# Editing a minibinder against FlgC

Target, the bacterial flagellar basal-body rod protein FlgC: MSFLTGMEVAASGLSAQRTRLDVTASNLANAETTRTAEGGPYQRRQVIFEARRAEDFGRQLDGAVRRVDVSDIEVDAVTPGRLVYDPGHPDADLEGYVQMPNVDVVEEMTEMVMASRSYEANATSFETLKNMAQRALSIG

Starting design, a 72-residue minibinder: DPWRAELRDLLAALREWLDAFEEDGEDPDVVERRTDAFHDAAKRFLARARRAGASPDLIEAAEALVDALADR

Computed backbone of the complex, before any changes:
Amino acid sequence: MSFLTGMEVAASGLSAQRTRLDVTASNLANAETTRTAEGGPYQRRQVIFEARRAEDFGRQLDGAVRRVDVSDIEVDAVTPGRLVYDPGHPDADLEGYVQMPNVDVVEEMTEMVMASRSYEANATSFETLKNMAQRALSIG
Amino acid sequence: DPWRAELRDLLAALREWLDAFEEDGEDPDVVERRTDAFHDAAKRFLARARRAGASPDLIEAAEALVDALADR
């Protein structure tokens, strides 16, 4: 694998993990947002990833070399959130229940852990390859 | 949920940590300070969650975050 291909793979990973972290942060920030501008509670977003073959010099490399692309950010309109008894809440229904967002703080925090680790690993890989490329140019 | 302020601080620290990689040209000193701040915010969240009797799963996730940030 050339260092340029390795940098492309690491860069795609950085972009993907940044998007995961942004989405996870948005979900967590809105975990108690019971009314959005569209009406109703915030609905969690999820990132859809797609592995694609990395290319070098206009040719696809074999299937062992993959870049990761975000293919979509989808709204989860299917999973229901919790109903919480809070009759004083401005968004409570006639029986005193509030429909909460379908955000699970545990799942989002677990996602944060995984995405943070992956982000740092990709940043380290990118910096290492960049330093190697810079050294090669400096010698020449 | 009694750890909401700590969660808000954690999310702010995460955003600043991510920004250190992009806006500051990956200055090692800035990245280190922002990683320390993110780690400290995670520790405060964990401490608050423990004190509040949060679910074991939330405690484990917060512990994993603290551990991930400590390994730097």
């Amino acid at each position: 694998m050339s260092f340029l291909t390795g940098m492309e793979v690491a860069a795609s990973g950085l972009s993907a993990q940044r998007t995961r972290l942004d989405v996870t942060a948005s979900n967590l920030a809105n975990a108690e947002t019971t009314r959005t501008a569209e009406g109703g509670p915030y609905q969690r977003r999820q990132v859809i990833f797609e592995a694609r073959r990395a290319e070098d010099f206009g040719r696809q490399l074999d299937g062992a070399v993959r870049r990761v692309d975000v293919s979509d950010i989808e709204v989860d309109a299917v999973t229901p959130g919790r109903l919480v008894y809070d009759p004083g809440h401005p968004d409570a229904d006639l029986e005193g229940y509030v429909q909460m967002p379908n955000v699970d703080v545990v799942e989002e925090m677990t996602e944060m852990v995984m995405a943070s680790r992956s982000y740092e690993a990709n940043a380290t890989s990118f910096e290492t390859l960049k330093n190697m490329a810079q050294r090669a140019l400096s010698i020449g | 949920d009694p750890w909401r302020a700590e969660l808000r601080d954690l999310l702010a620290a995460l955003r600043e940590w991510l920004d250190a990689f992009e806006e500051d040209g990956e200055d090692p000193d800035v990245v280190e300070r922002r990683t320390d701040a993110f780690h400290d915010a995670a520790k405060r969240f964990l401490a608050r969650a423990r004190r509040a009797g949060a679910s074991p799963d939330l405690i484990e996730a917060a512990e994993a975050l603290v551990d991930a940030l400590a390994d730097r």

The site on FlgC is almost entirely helical. Target Leu21, Ala25, Leu28 and Ala29 form one nonpolar strip, and Val105, Val106, Met109, Met112 and Val113 form another that continues toward Tyr119. Charged target residues border them: Arg18, Glu32, Arg117, Glu120 and Glu127. The binder's first helix touches both strips, while its second and third helices meet the longer one.

All structures and changes in binding here are computed, and none has been checked by measurement. Each variant edits the binder and is compared with the working design, the best so far.

## Variant 1

Arginine 15 to histidine and glycine 25 to proline leave computed binding about the same. Neither position had a steady target contact before. His15 now grazes target Asp22 and Ala25, and Pro25 grazes target Glu127 and Lys130, probably too lightly to matter. Neither edit is kept.

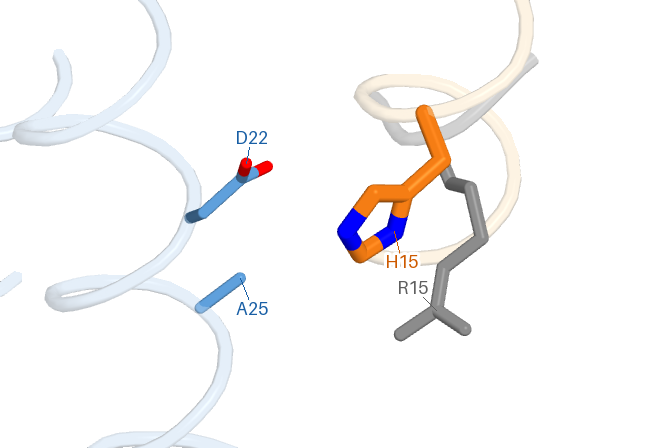
Arginine 15 to histidine, with the old side chain gray, the new one orange, and target Asp22 and Ala25 blue. Throughout, dashed lines are the polar contacts of just the one model drawn; the text counts only contacts that most of the models share.

## Variant 2

With aspartate 1 to serine and glutamate 26 to serine, the design is predicted to bind better. Both loop acids sat near like charges, Asp1 by target Glu32 and Glu26 by target Glu127. Ser1 now forms hydrogen bonds with Glu32, while Ser26 has no lasting contact. Reduced repulsion and the new bonds may both contribute. This becomes the working design.

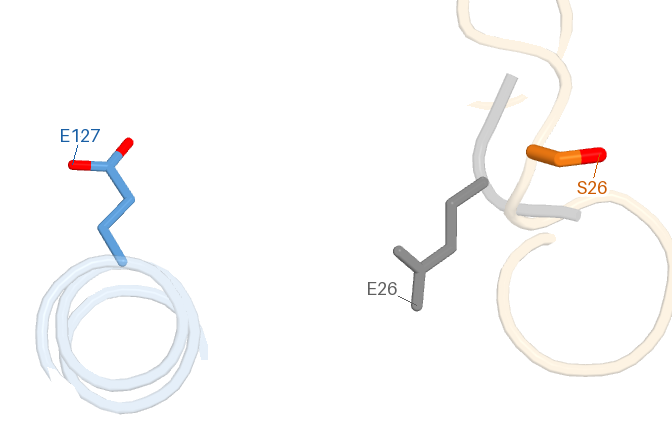
Glutamate 26 to serine, with target Glu127.

## Variant 3

Leucine 18 to glutamate with aspartate 57 to alanine ranks level with the working design. Binder Leu18 lay against target Arg18, Leu21 and Tyr119. Glu18 still reaches all three and adds a salt bridge to Arg18, but it also approaches target Asp22, so attraction and repulsion may cancel. Ala57 retains the contact with target Val106. The edits are set aside.

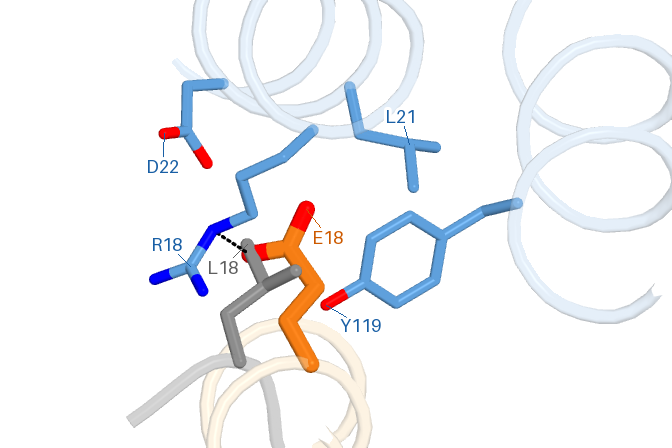
Leucine 18 to glutamate, with target Arg18, Leu21, Asp22 and Tyr119.

## Variant 4

After serine 1 to glutamate and aspartate 19 to valine, computed binding goes down. Glu1 only brushes target Glu32, where serine made hydrogen bonds, and Val19 gives up the salt bridge to target Arg18. Either polar loss could account for the decline, and both edits are dropped.

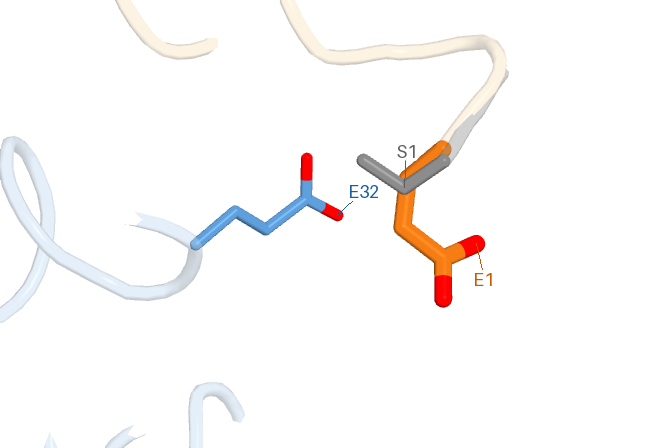
Serine 1 to glutamate, beside target Glu32.

## Variant 5

Leucine 11 to phenylalanine with aspartate 71 to methionine ranks far lower and is discarded. Leu11 nestled against target Ala25, Leu28 and Ala29, whereas Asp71 hardly reached target Glu120. The variant cannot be placed reliably on FlgC. Crowding by the ring is plausible, since packing against alanines brings a side chain close to the target's backbone.

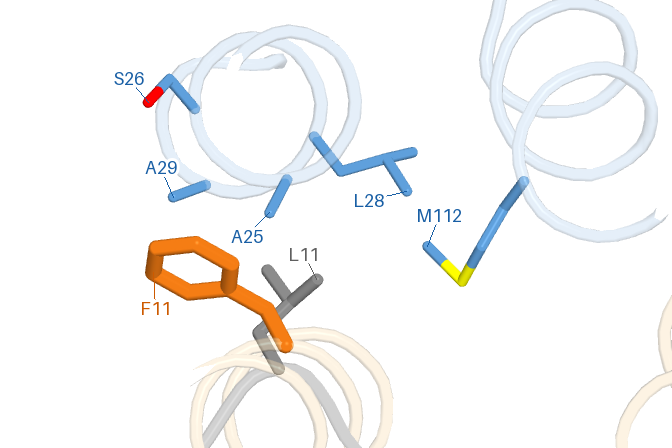
Leucine 11 to phenylalanine, with target Ala25, Leu28, Ala29 and Met112.

## Variant 6

With leucine 7 to proline and alanine 64 to asparagine, the design is predicted to bind much worse. Pro7 loses leucine's contact with target Leu28, while Asn64 stays against target Val113. Binder Leu11 also leaves target Ala25, and binder Leu65 leaves target Met112. Proline may distort the first helix, and a polar amide may suit the valine poorly. Neither is retained.

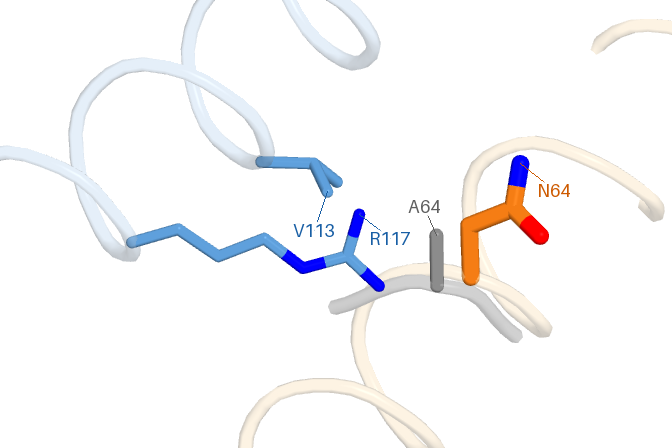
Alanine 64 to asparagine, with target Val113 and Arg117.

## Variant 7

Leucine 14 to phenylalanine and phenylalanine 45 to leucine send computed binding sharply down. Phe14 keeps target Leu21 and Met112 and adds Ala25, and Leu45 still meets target Met109. However, binder Leu7 and Ala61 lose target Leu28 and Met109, respectively. Redistributing bulk seems to disturb the neighboring packing, and the working design stands.

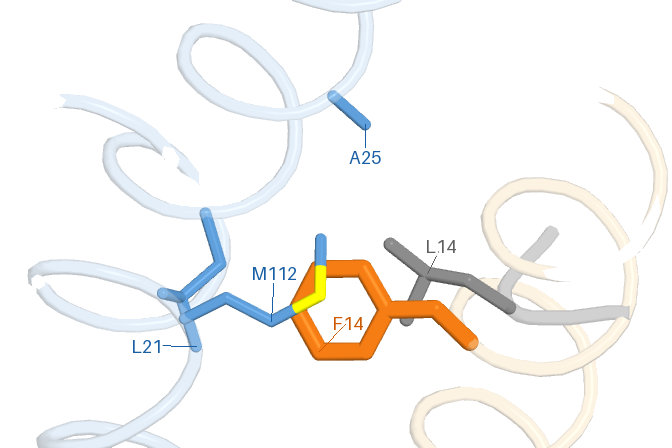
Leucine 14 to phenylalanine, with target Leu21, Ala25 and Met112.

## Variant 8

Leucine 14 to valine with arginine 15 to glutamate ranks much lower and is not kept. The shorter Val14 holds target Met112 but no longer reaches Leu21. Glu15 loses arginine's faint contacts with target Asp22 and Ala25. Thinner packing, valine's weaker helix preference and an acid near Asp22 are all possible causes.

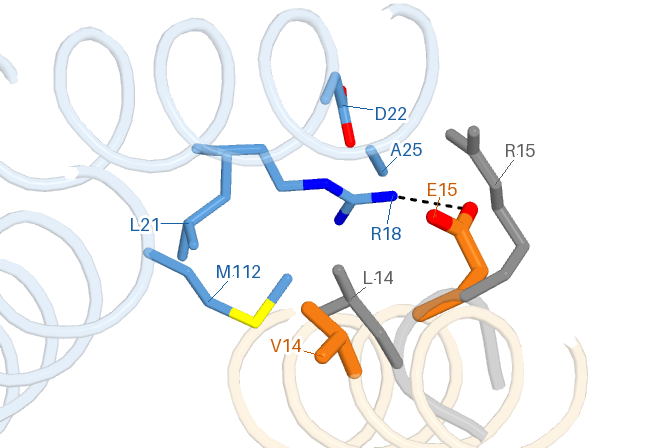
Leucine 14 to valine and arginine 15 to glutamate, with target Leu21, Asp22, Ala25 and Met112.

## Variant 9

Tryptophan 17 to phenylalanine and aspartate 57 to asparagine give a design predicted to bind far worse. The smaller ring loses target Tyr119, while Asn57 rests on target Val106 as aspartate did. These modest contact changes do not readily explain so large a drop. Both edits are discarded.

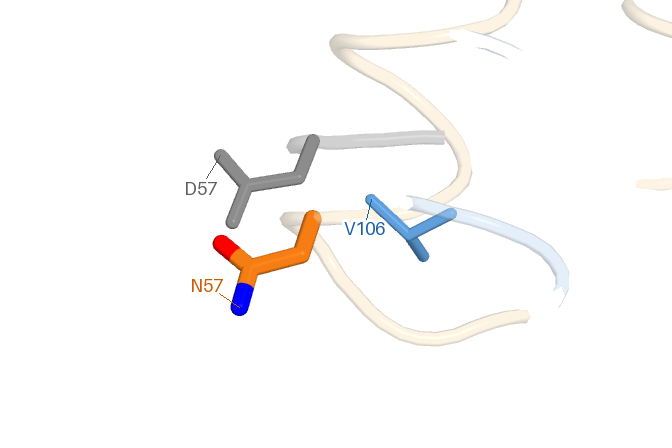
Aspartate 57 to asparagine, beside target Val106.

## Variant 10

With leucine 11 to phenylalanine and leucine 18 to glutamate, computed binding goes down steeply. The leucines covered the target helix from Arg18 to Ala29, and no dependable arrangement emerges without them. Glu18 was tolerated in variant 3, while Phe11 also appeared in variant 5, making the ring the likelier cause. The working design is unchanged.

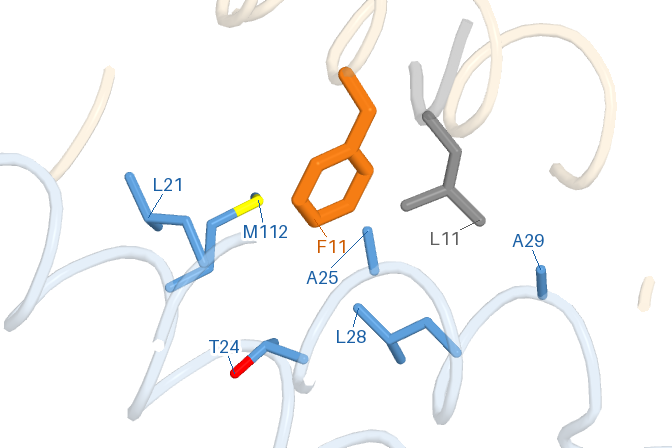
Leucine 11 to phenylalanine, with target Leu21, Ala25, Leu28 and Ala29.

## Variant 11

Leucine 11 to glutamate with leucine 65 to phenylalanine ranks far lower and is dropped. The complex is too uncertain for new contacts to be read. Glutamate would put charge against the nonpolar patch around target Leu28, and phenylalanine might crowd target Met112 and Val113, where Leu65 fitted.

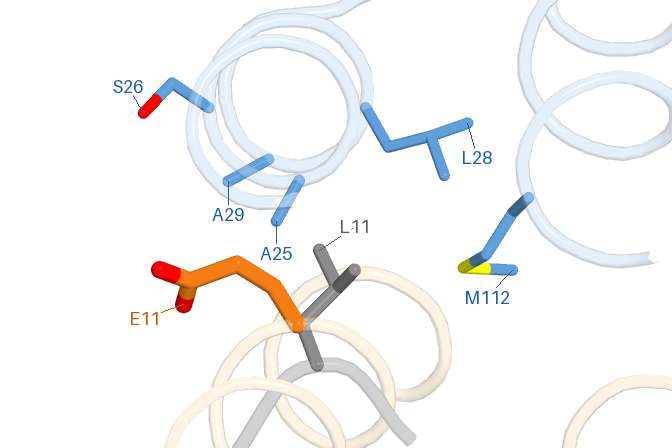
Leucine 11 to glutamate, with target Ala25, Leu28, Ala29 and Met112.

## Variant 12

Carrying leucine 10 to arginine and leucine 14 to phenylalanine, the design is predicted to bind much worse. Leu10 lay on target Met109, and Leu14 on target Leu21 and Met112. The variant finds no convincing position, perhaps because charge and extra bulk both enter a close nonpolar fit. Neither edit goes forward.

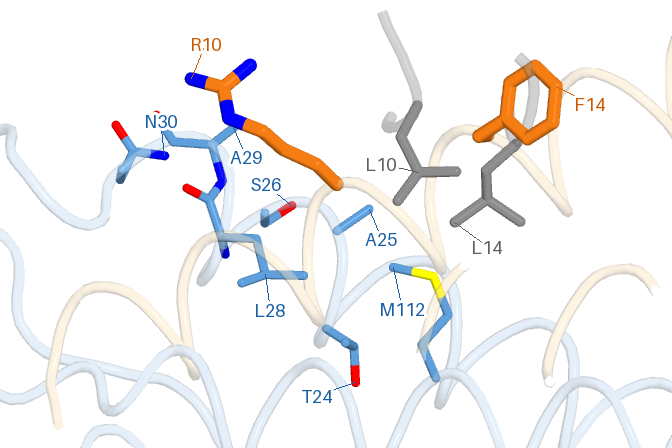
Leucine 10 to arginine and leucine 14 to phenylalanine, overlaid on the earlier design's pose, with target Ala25, Leu28 and Met112.

## Variant 13

After arginine 4 to methionine and alanine 68 to leucine, computed binding goes up. Met4 lies against target Glu32, which arginine only skimmed. Leu68 trades alanine's contact with target Arg117 for Val113 and Ser116, and binder Arg8 gains a hydrogen bond to the backbone of target Ala29. Broader packing at the margins probably helps, though the edits cannot be credited separately. This becomes the working design.

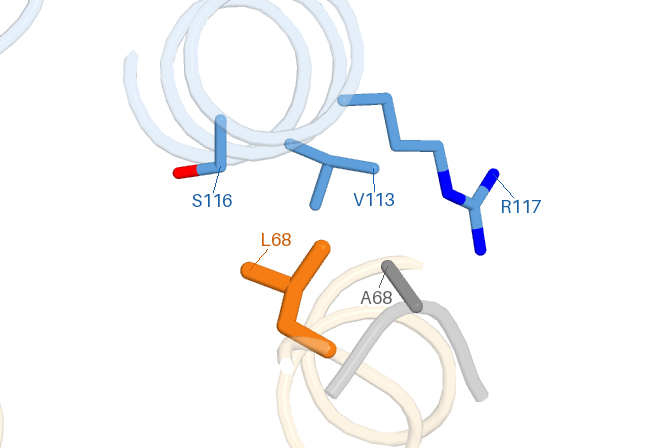
Alanine 68 to leucine, with target Val113, Ser116 and Arg117.

## Variant 14

Phenylalanine 21 to tyrosine with lysine 43 to isoleucine ranks about the same and is not adopted. Either ring rests on target Tyr119 and Ala123, and position 43 stays out of steady contact. Binder Arg72 gains a salt bridge to target Glu120 as binder Arg8 loses its hydrogen bond, possibly an even trade.

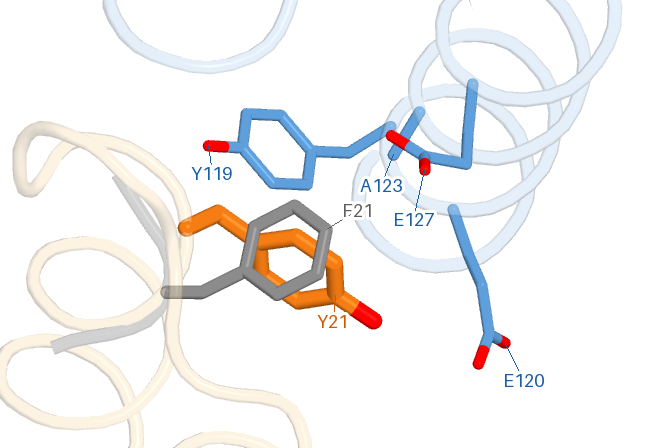
Phenylalanine 21 to tyrosine, with target Tyr119, Glu120, Ala123 and Glu127.

## Variant 15

Phenylalanine 21 to tyrosine, now with glycine 25 to proline, leaves computed binding essentially unchanged. Tyr21 preserves the contacts with target Tyr119 and Ala123, and neither residue at position 25 engages FlgC. The added hydroxyl appears to offer little, and the working design stays.

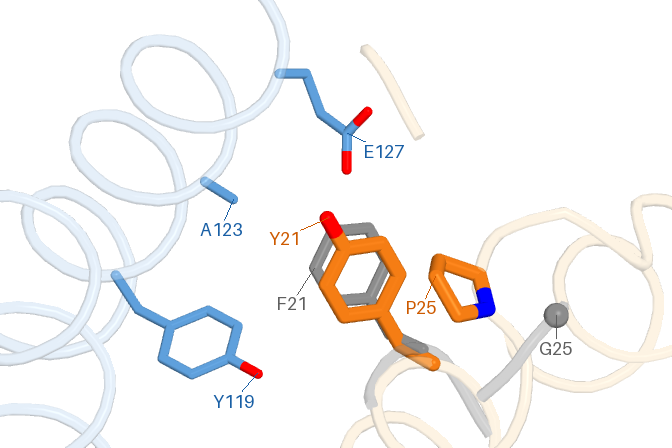
Phenylalanine 21 to tyrosine and glycine 25 to proline, with target Tyr119, Ala123 and Glu127.

## Variant 16

With tryptophan 17 to phenylalanine and aspartate 57 to tyrosine, the design is predicted to bind about as well. Phe17 again loses target Tyr119, Tyr57 loosens the contact with target Val106, and binder Leu58 shifts from Val106 to target Val105. Losing tryptophan is therefore not always costly. The contrast with variant 9 could reflect position 57 or the newer working design. Neither edit is kept.

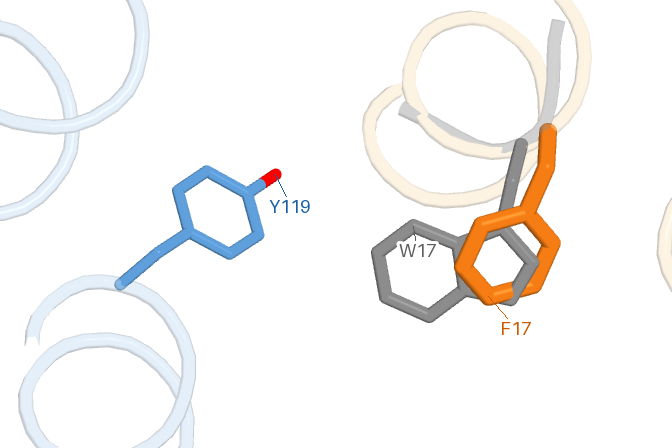
Tryptophan 17 to phenylalanine, beside target Tyr119.

## Variant 17

Leucine 11 to lysine with arginine 15 to proline ranks far lower and is discarded. Lys11 keeps target Ala25 and Ala29 and adds Ser26, but abandons Leu28 and Met112. Pro15, like arginine, scarcely reaches target Arg18. Binder Trp3 and Leu14 also lose packing. A charge in the nonpolar patch, a proline within the helix, or both may be responsible.

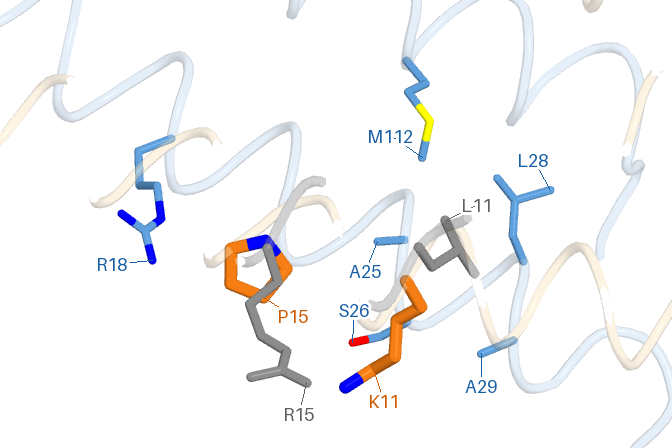
Leucine 11 to lysine and arginine 15 to proline, with target Arg18, Ala25, Leu28 and Met112.

## Variant 18

Following glutamate 22 to arginine and leucine 69 to isoleucine, computed binding goes down sharply. Glu22 formed a salt bridge with target Arg18 and a hydrogen bond with target Tyr119. Leu69 met target Glu120 through packing and a backbone hydrogen bond. Neither replacement holds a contact, and Arg22 may also be repelled by Arg18. The edits are dropped.

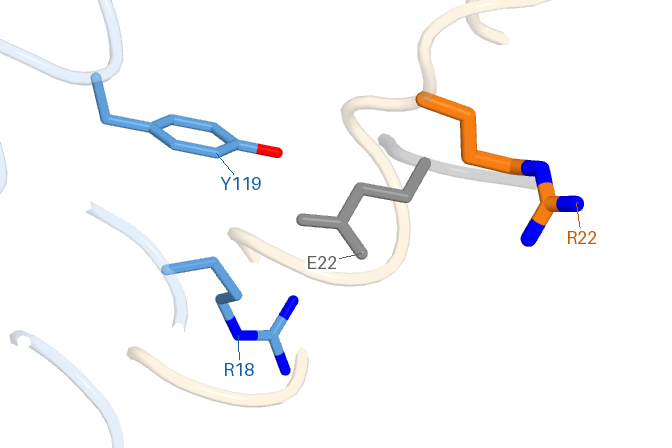
Glutamate 22 to arginine, with target Arg18 and Tyr119.

## Variant 19

Serine 1 to arginine and tryptophan 3 to leucine yield a design predicted to bind worse. Arg1 loses the hydrogen bonds to target Glu32 and forms no salt bridge despite its opposite charge. Leu3 loses tryptophan's contact with target Val105. This end of the binder seems less well anchored, and neither edit is retained.

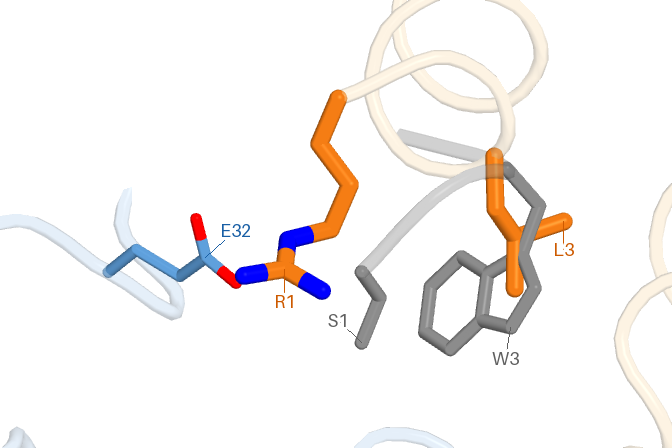
Serine 1 to arginine and tryptophan 3 to leucine, with target Glu32 and the old binder overlaid on the new pose.

## The final design

Variant 13 is the overall best: SPWMAELRDLLAALREWLDAFEEDGSDPDVVERRTDAFHDAAKRFLARARRAGASPDLIEAAEALVDLLADR

It carries aspartate 1 to serine, arginine 4 to methionine, glutamate 26 to serine and alanine 68 to leucine. It is predicted to bind far better than the starting design, and its interface is modelled with confidence.

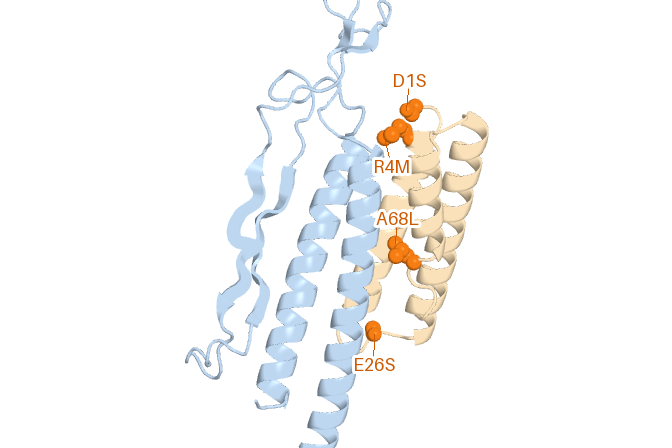
The final complex, with FlgC pale blue, the binder pale orange, and side chains that differ from the start as orange spheres.

## What FlgC wants from a binder

The predictions favor a leucine-rich center: binder Leu7 on target Leu28, Leu11 on target Ala25, Leu28, Ala29 and Met112, and binder Leu14 and Leu65 on target Met112. Aromatic residues flank it, with binder Trp3 on target Val105, Phe45 on target Met109, and phenylalanine or tyrosine at position 21 on target Tyr119.

At the margins, they favor acids at binder positions 19 and 22 facing target Arg18, and small neutral serines at 1 and 26 in place of acids near target glutamates. Methionine at 4 with leucine at 68 extends the packing.

The predictions argue against rings or charges at binder position 11, larger or smaller side chains at 14, proline within the first helix, and charge reversal at 22. Because every variant carries paired edits, these preferences are inferences, best supported at positions 11 and 14, where every replacement accompanies a large fall in computed binding.